# Questions on a Minibinder for a Bacterial Adhesin

The surface in question is a mostly greasy face made of strands and a helix. Leucines, isoleucines, a valine and a methionine supply the grease, several small alanines leave shallow ground between them, and a few charged residues stand around the rim. One strand also offers its backbone, so a binder segment can run alongside it and form hydrogen bonds. The target is an adhesin from Chloroflexota, possibly one domain of a larger protein; adhesins are proteins that help cells stick to things. The binder is a minibinder of 87 residues.

Target sequence: MIKVTERAREELKKILSDNTDNPEESLRLAATAQGQLGLAIDVELPGDQVVEHEGSKVLLVQEELAVMLLGITLDVEDAPEGPRLIIISEP

Starting binder sequence: SEDHRRFVRLLDRRGPGFVNRDANIAYYKDEDGNPVREEIDEGEAEEFERRQQEFVEEVIEEEFPDLSEEEKRRLKKRFIFEFPPRR

Co-folded model of the target and the binder:
Amino acid sequence: MIKVTERAREELKKILSDNTDNPEESLRLAATAQGQLGLAIDVELPGDQVVEHEGSKVLLVQEELAVMLLGITLDVEDAPEGPRLIIISEP
Amino acid sequence: SEDHRRFVRLLDRRGPGFVNRDANIAYYKDEDGNPVREEIDEGEAEEFERRQQEFVEEVIEEEFPDLSEEEKRRLKKRFIFEFPPRR
Repeated sequence: MIKVTERAREELKKILSDNTDNPEESLRLAATAQGQLGLAIDVELPGDQVVEHEGSKVLLVQEELAVMLLGITLDVEDAPEGPRLIIISEP
Repeated sequence: SEDHRRFVRLLDRRGPGFVNRDANIAYYKDEDGNPVREEIDEGEAEEFERRQQEFVEEVIEEEFPDLSEEEKRRLKKRFIFEFPPRR
């Protein structure tokens, strides 16, 4: 199960609201076409792990991906341009 | 779109995995389907990304043959965020 800090849940909710008005849509954590981890807009599917923040479903993670991400924490770092989502990997 | 959602799920389910370039770690499944994390150098990361690009082209032609070239290009670019974040 991926860990998502409170700061990261807040940032995900902001990103989600900036990218969709559809209450059934959430951010999906996924491998991108460039071979990195990324976010896309999606709807919940059976088997998804769901991260909530203040009553909103802000992040979806497919079950198979969630297993690959055990020990990863999604967090936020402060940057000159504002808070940035980052991934922290534990050995 | 529904095509993009199906595309994303195919990448997750069938793809070679992904890399975290900040941590220099590759995440993938071995031959038995078990998750693997592997520390990699820059050359290995570039090779992993090349393999992903090849897989993406195969998936698009195999699963989405009826899309236009512009639509296929949009499938590959329609992600709103990537880790590590861009400046």

All structures and binding outcomes here come from a structure prediction model's judgement of the interface, not from a lab, and whether any of these designs really binds is unknown.

In the starting design, the binder's closing segment, Ile80 to Phe83, pairs by backbone with the target's Leu37 and Leu39. Phe18 sits among the target's Ala31, Leu37, Leu65 and Leu69. The first helix brings Phe7 to Ala33 and Arg5 and Arg9 to Asp42. Each variant below is compared with the working design, meaning the best one so far.

1. Phe81, in the binder's closing segment, pairs by backbone with the target's Leu39 and rests its ring on Leu39 and Leu85. Compared with the working design, does the variant with tyrosine in place of Phe81 have improved predicted binding? No, predicted binding is on a par, and the working design stands. Tyr81 keeps all of those contacts and its side chain adds a hydrogen bond to the backbone of Leu85. The ring is probably doing most of the work in either form, with the extra hydroxyl adding little.

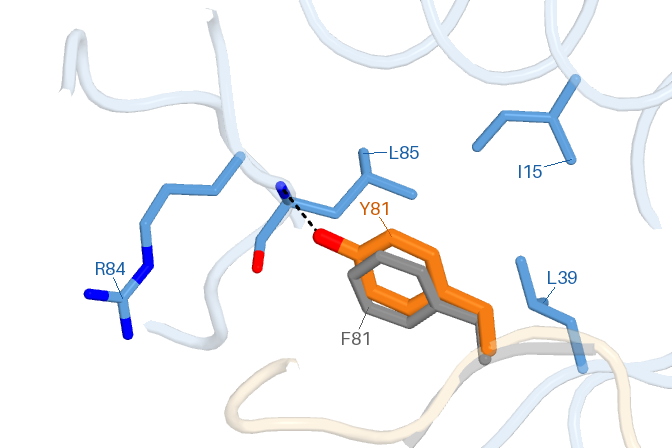
Phe81 (gray) and the tyrosine that replaces it (orange), with the target's Ile15, Leu39, Arg84 and Leu85 in blue. Here and below, any dashes link polar atoms that lie close in one sampled model; the text counts only contacts that most of the models share.

2. Pro85, near the binder's tail, lies against the target's Arg84. Does serine in place of Pro85 make this a better binder? By prediction it is no different, so Pro85 stays. Ser85 makes only a slight contact with the target's Gln36. Elsewhere Phe18 gains Met68, while Arg9 loses its salt bridge with Asp42. One small contact has been swapped for another, which may be why little changes.

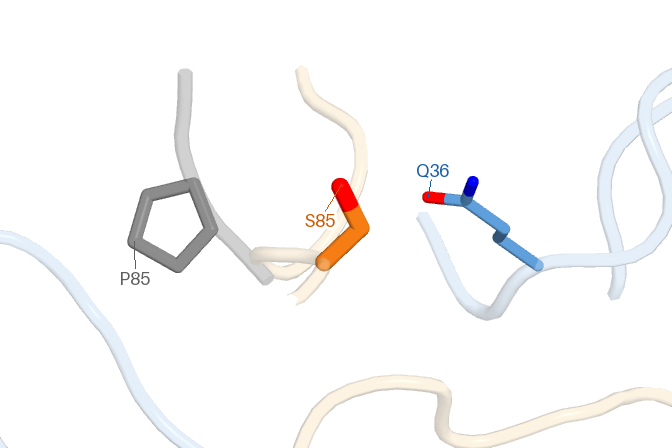
Serine in place of Pro85, with the old binder laid onto the new pose and the target's Gln36 drawn.

3. Four mutations come together: methionine in place of Arg37, aspartate in place of Glu49, glutamate in place of Lys76 and leucine in place of Phe81. Arg37 hydrogen-bonds to the backbone of the target's Met68 and Leu70, Glu49 lightly touches Gln34, Lys76 lies on Ala33, and Phe81 covers Leu39 and Leu85. Predict the consequence for target engagement. Probably no change, and none of the four is kept. Met37 loses the hydrogen bonds and Leu81 loses Leu85, but Glu76 still covers Ala33 and its backbone now bonds to Gln34. Gains and losses may cancel, though the group cannot show what each mutation does alone.

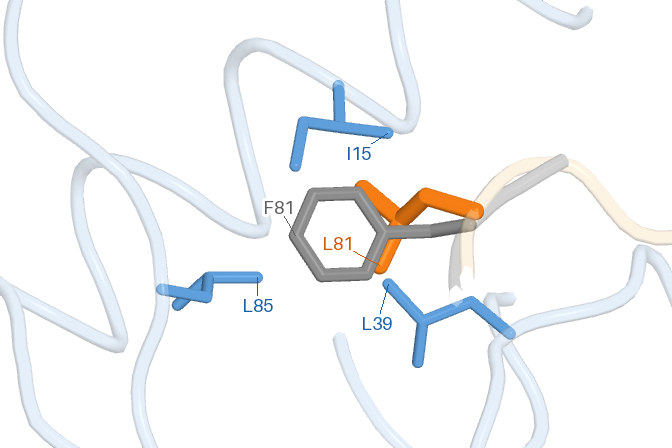
Leucine in place of Phe81, beside the target's Ile15, Leu39 and Leu85.

4. Tyr27, on a binder strand, lies on the target's Ile72 and hydrogen-bonds to Ser89. Is predicted binding improved over the working design with isoleucine in place of Tyr27? No, it is on a par, and Tyr27 remains. Ile27 gives up the hydrogen bond but touches both Met68 and Ile72. Greasy contact with greasy neighbors plausibly makes up for the lost polar one.

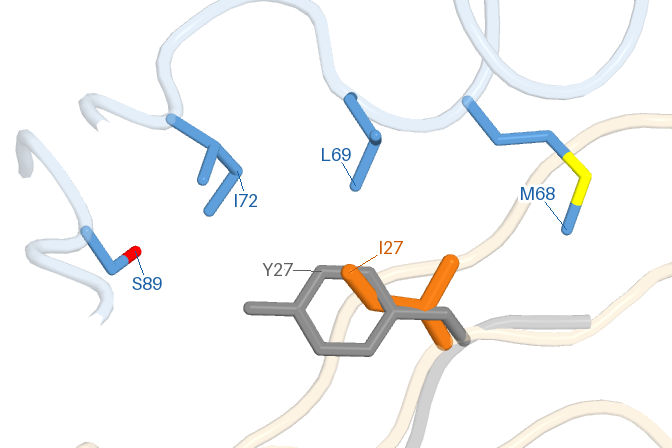
Isoleucine in place of Tyr27, near the target's Met68, Leu69, Ile72 and Ser89.

5. Arg86, next to last in the chain, comes only lightly near the target's Arg84, which carries the same charge. Does valine in place of Arg86 make this a better binder? The prediction says it is no different, and the working design is unchanged. Val86 has the same faint contact with Arg84. With so little touching before or after, a small effect is what one would expect.

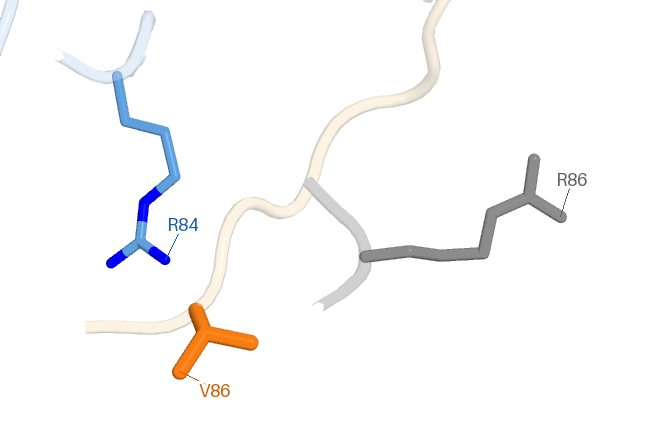
Valine in place of Arg86, with the old binder laid onto the new pose and the target's Arg84 drawn.

6. This variant carries histidine in place of Phe18, isoleucine in place of Pro35, threonine in place of Arg37 and tyrosine in place of Phe83. Phe18 sits among Ala31, Gln36, Leu37, Leu65 and Leu69 of the target; Pro35 touches Met68; Arg37 bonds to the backbone of Met68 and Leu70; Phe83 pairs with Leu37 and covers a broad patch from Leu37 to Ile87. Predict the consequence for target engagement. Probably much weaker engagement, and all four are dropped. The model no longer settles on a believable way of docking, so there are no new contacts to read. Putting polar groups at two greasy positions, 18 and 83, may be to blame, but the four arrive together and cannot be separated.

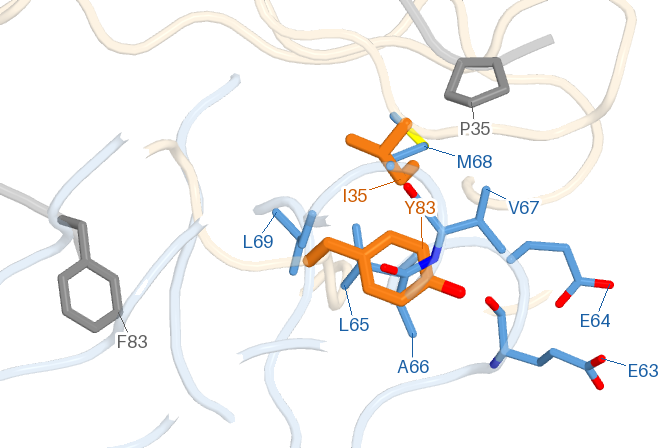
Tyrosine in place of Phe83 and isoleucine in place of Pro35, laid onto the earlier design's pose, with target residues 63 to 69, including Leu65 and Met68.

7. Ile80 pairs by backbone with the target's Leu39 and nestles against Asn19, Leu39 and Ile41. Set against the working design, does the variant with valine in place of Ile80 have improved predicted binding? No, the two are level, and Ile80 is retained. Val80 keeps the backbone pairing, Asn19 and Leu39, and loses only Ile41. Valine is slightly smaller but just as greasy, which fits the small effect.

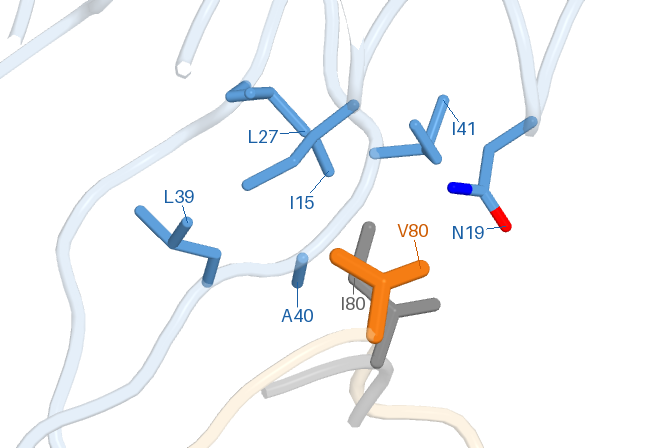
Valine in place of Ile80, among target residues including Asn19, Leu39 and Ile41.

8. Asp3, near the start of the first helix, has no steady contact with the target. Does leucine in place of Asp3 make this a better binder? No difference is predicted, and Asp3 stays. Leu3 finds no steady contact either. A side chain that does not reach the target has little obvious way to help or harm the interface directly.

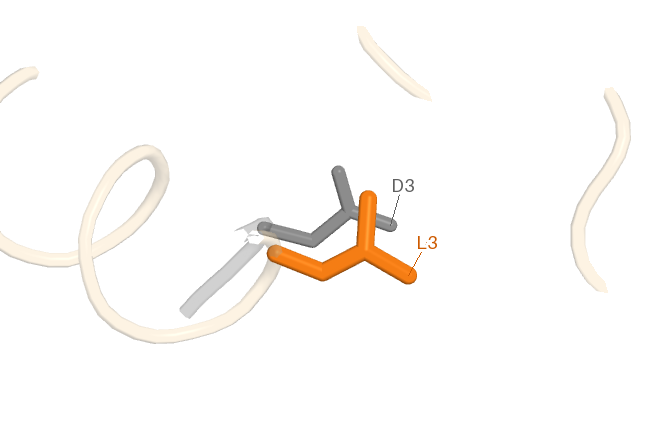
Leucine in place of Asp3, with no target residue close enough to be drawn.

9. Two mutations now: glutamate in place of Asp12 and phenylalanine in place of Pro35. Asp12, on the first helix, hydrogen-bonds to the backbone of the target's Ala31, and Pro35 touches Met68. Predict the consequence for target engagement. Probably no change, so neither is adopted. Glu12 loses the bond to Ala31 and lies against Gln62 instead, while Phe35 covers Val67 as well as Met68. The added greasy contact may offset the lost hydrogen bond, though the pair does not prove it.

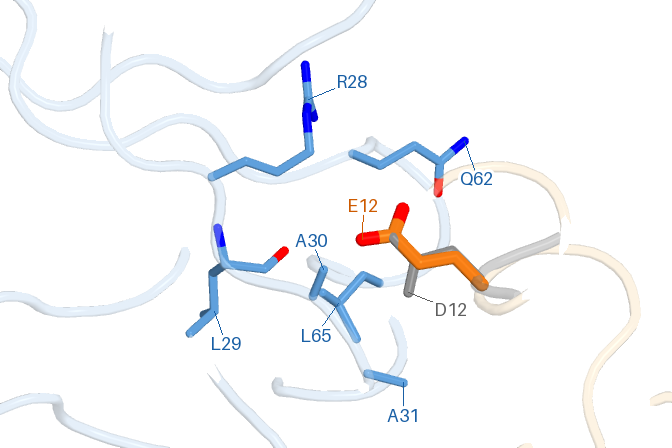
Glutamate in place of Asp12, near target residues including Ala31, Gln62 and Leu65.

10. Valine replaces Phe18, which sits among Ala31, Gln36, Leu37, Leu65 and Leu69, and serine replaces Phe79, which lies on Thr32 and Ala40. Is predicted binding improved over the working design? No, it comes out on a par, and both phenylalanines remain. Val18 keeps Ala31, Gln36 and Leu37 but no longer reaches Leu65 or Leu69, and Ser79 has only slight contacts. Tyr27 now touches Leu69, which may cover part of the loss; otherwise the contacts do not explain why so much lost surface costs so little.

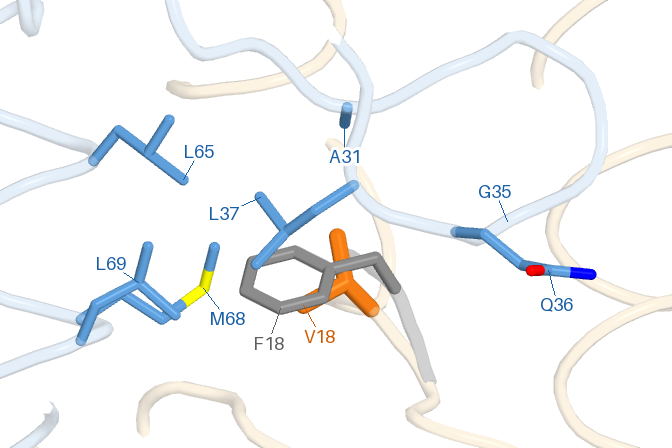
Valine in place of Phe18, with target residues including Ala31, Leu37, Leu65 and Leu69.

11. Here methionine replaces Phe18, threonine replaces Ile25, phenylalanine replaces Gln53 and histidine replaces Pro85. Phe18 has the contacts just described, Ile25 grazes Ser89, Gln53 has no steady contact, and Pro85 lies on the target's Arg84. Does this set make a better binder? It is predicted to be no different, and none of the set is carried forward. Met18 still covers Ala31, Leu37 and Leu65, while the new residues at 25, 53 and 85 have no steady contact. Methionine is also long and greasy, so it may stand in fairly well for Phe18.

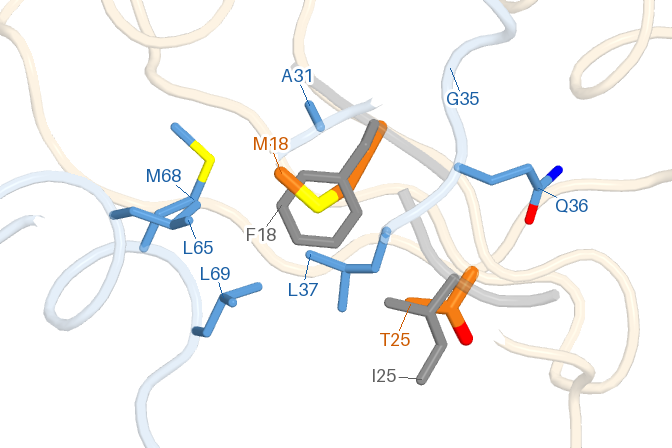
Methionine in place of Phe18 and threonine in place of Ile25, with target residues including Ala31, Leu37, Leu65 and Met68.

12. Lys76, on the third helix, lies against the target's Ala33. Predict the consequence of arginine in place of Lys76 for target engagement. Probably no change, and Lys76 remains. Arg76 has a looser hold on Ala33. The positive charge is kept, and a small alanine offers neither residue a charged partner, so a similar result is unsurprising.

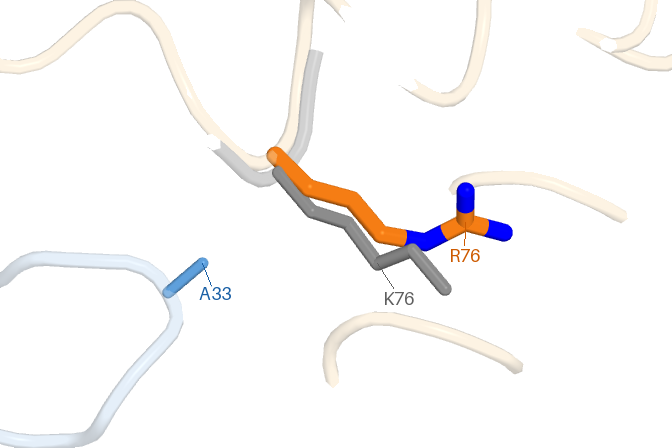
Arginine in place of Lys76, beside the target's Ala33.

13. Four mutations: asparagine in place of Asp12, tyrosine in place of Gln52, leucine in place of Phe83 and arginine in place of Pro84. Asp12 bonds to the backbone of Ala31; Gln52, on the second helix, bonds to the backbone of Thr32 and touches Gly35; Phe83 pairs with Leu37 and spreads over its neighbors; Pro84 grazes Gln36. Compared with the working design, is predicted binding improved? Yes, it has plainly improved, and all four enter the working design. Asn12 keeps its bond and adds contact with Ala30 and Ala31. Tyr52 keeps its bond and covers Ala33, Gln34 and Gly35. Leu83 keeps the pairing with a smaller footprint, and Arg84 pairs by backbone with Ile87, despite sitting near the target's own Arg84. The broader contact and extra pairing may help, but the credit belongs to the group.

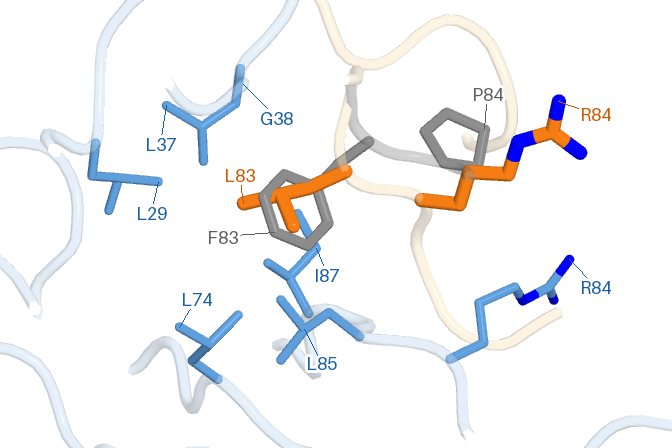
Leucine in place of Phe83 and arginine in place of Pro84, with target residues including Leu37, Leu74, Arg84 and Ile87.

14. In the new working design, Phe81 touches Ile15 as well as Leu39 and Leu85, and still pairs with Leu39. Does tyrosine in place of Phe81 now make a better binder? No, the prediction is no different, and Phe81 stays. Tyr81 keeps every contact and again bonds to the backbone of Leu85, while the binder's Lys29 loses its salt bridge with the target's Glu64. That loss may offset the new bond.

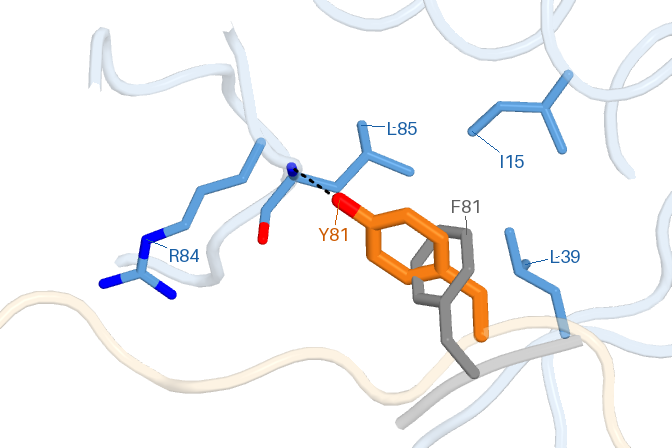
Tyrosine in place of Phe81 in the updated design, with the target's Ile15, Leu39, Arg84 and Leu85.

15. Glutamine replaces Glu49, which lightly touches Gln34, and serine replaces Pro85, which now grazes Ile87. Predict the consequence for target engagement. Probably stronger engagement, by a plain margin, and both mutations are carried forward. Gln49 has no steady contact here, while Ser85 settles against Ile87 and Glu82 regains contact with Thr32. Serine at 85 made no difference alone in the starting design, so its surroundings or its partner may matter; the pair cannot say which.

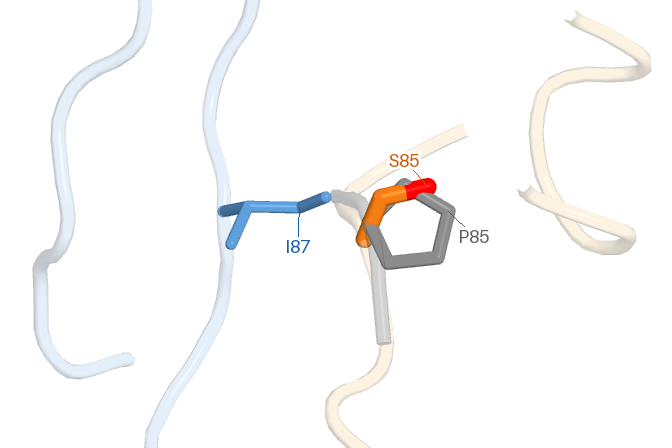
Serine in place of Pro85, beside the target's Ile87.

16. Phe81 still covers Ile15, Leu39 and Leu85 and pairs with Leu39. Is predicted binding improved over the updated working design by tyrosine in place of Phe81? No, it is on a par, and Phe81 is kept. Tyr81 once more holds the same contacts and bonds to the backbone of Leu85, while Glu82 loses touch with Thr32 and Gln36. As before, the shared ring probably matters more than the hydroxyl.

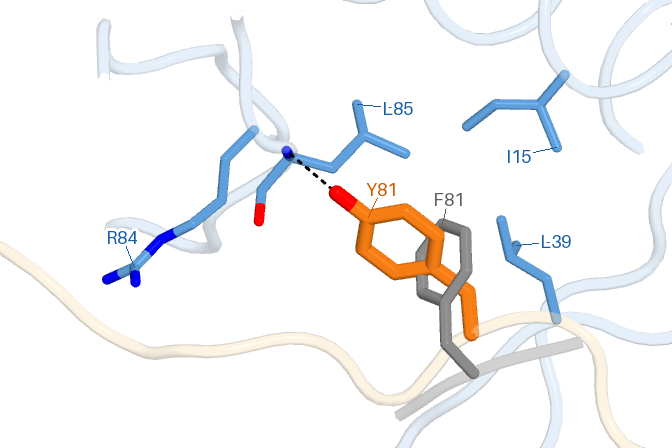
Tyrosine in place of Phe81 in the later design, with the target's Ile15, Leu39, Arg84 and Leu85.

17. Glutamine replaces Arg5, leucine replaces Tyr27, asparagine replaces Arg84 and arginine replaces Ser85. Arg5 forms a salt bridge with Asp42 and touches Val43; Tyr27 lies on Ile72 and bonds to Ser89; Arg84 pairs by backbone with Ile87; Ser85 rests on Ile87. Does this set make a better binder? No, it is predicted to be a far worse one, and all four are rejected. Gln5 keeps contact with Asp42 but has no charge for a salt bridge, Leu27 shifts to Met68, Asn84 loses its pairing, and Arg85 finds nothing steady. Losing both a charge pair and backbone pairing may explain the drop, but no single mutation can be blamed.

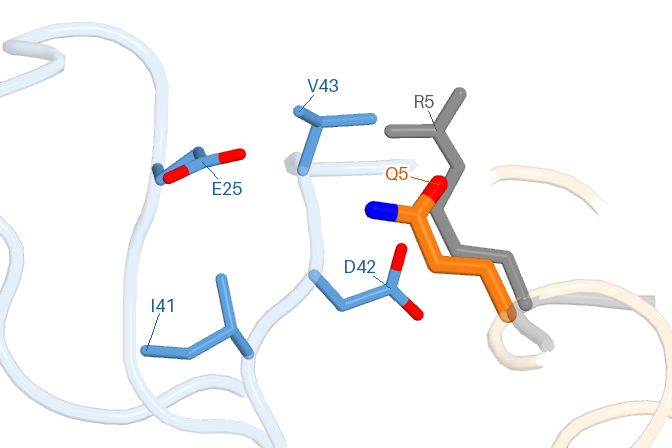
Glutamine in place of Arg5, near the target's Glu25, Ile41, Asp42 and Val43.

18. His4, at the start of the first helix, only grazes the target's Ala40. Predict the consequence of phenylalanine in place of His4 for target engagement. Probably stronger engagement, again by a plain margin, and Phe4 joins the working design. It now lies firmly against Ala40, and Glu82 also touches Gln34. As the only mutation, it earns the predicted gain itself, probably because a larger greasy ring suits a greasy spot better than histidine does.

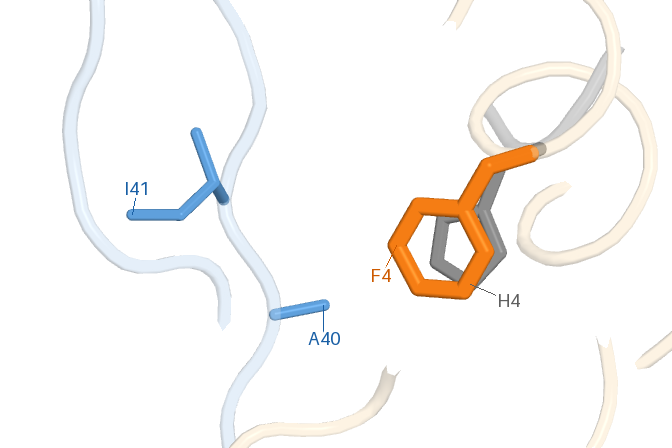
Phenylalanine in place of His4, with the target's Ala40 and Ile41.

19. Phe7, one helical turn or so further along, lies against the target's Ala33. Compared with the working design, does the variant with tyrosine in place of Phe7 have improved predicted binding? No, it has declined sharply, and Phe7 stays. Tyr7 has only a loose hold on Ala33, and Arg5 and Arg9 lose salt bridges with Glu25 and Asp42, although Asn12 gains a bond to Gln62. An added polar hydroxyl may sit poorly in this greasy contact and disturb the helix around it.

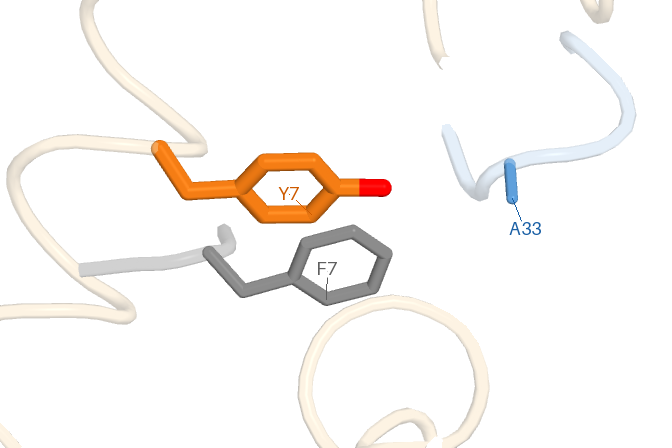
Tyrosine in place of Phe7, beside the target's Ala33.

The best design overall is therefore the one with Phe4, Asn12, Gln49, Tyr52, Leu83, Arg84 and Ser85, predicted to be far better than the start.

Final binder sequence: SEDFRRFVRLLNRRGPGFVNRDANIAYYKDEDGNPVREEIDEGEAEEFQRRYQEFVEEVIEEEFPDLSEEEKRRLKKRFIFELRSRR

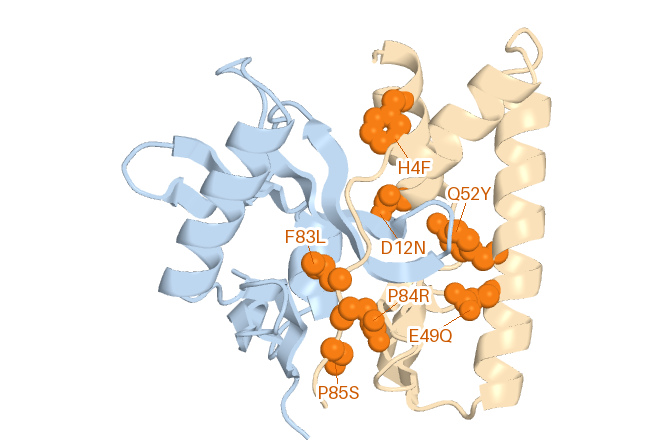
The whole final complex, with the target in pale blue, the binder in pale orange and the side chains that differ from the start as orange spheres.

What, then, does this target want from a binder? The predictions favor a closing segment that pairs by backbone with Leu37, Leu39 and Ile87 while keeping greasy side chains at 80, 81 and 83. Valine serves as well as isoleucine at 80, and tyrosine as well as phenylalanine at 81. Leucine at 83 belongs to an improved group, whereas tyrosine there belongs to a failed one.

On the first helix, the predictions favor phenylalanine at 4 and 7, against Ala40 and Ala33. These are the clearest lessons, since each rests on a single mutation, and tyrosine at 7 is the change most clearly to avoid. Arginine at 5 suits the acidic Glu25 and Asp42, though its loss was tested only in company. Position 18 seems to want a greasy residue: valine and methionine pass within groups, while histidine appears in the group that fails.

Asparagine at 12 and tyrosine at 52 both reach the target's backbone and its small residues, but their benefit is known only as part of a group. Serine at 85 likewise helps only alongside glutamine at 49. Positions 3 and 76 look forgiving, as did 27 and 86 in the starting design, though leucine at 27 later appears in a failed group. Above all, the predictions advise against placing polar groups in the greasy contacts, or giving up charge pairs and backbone pairing together.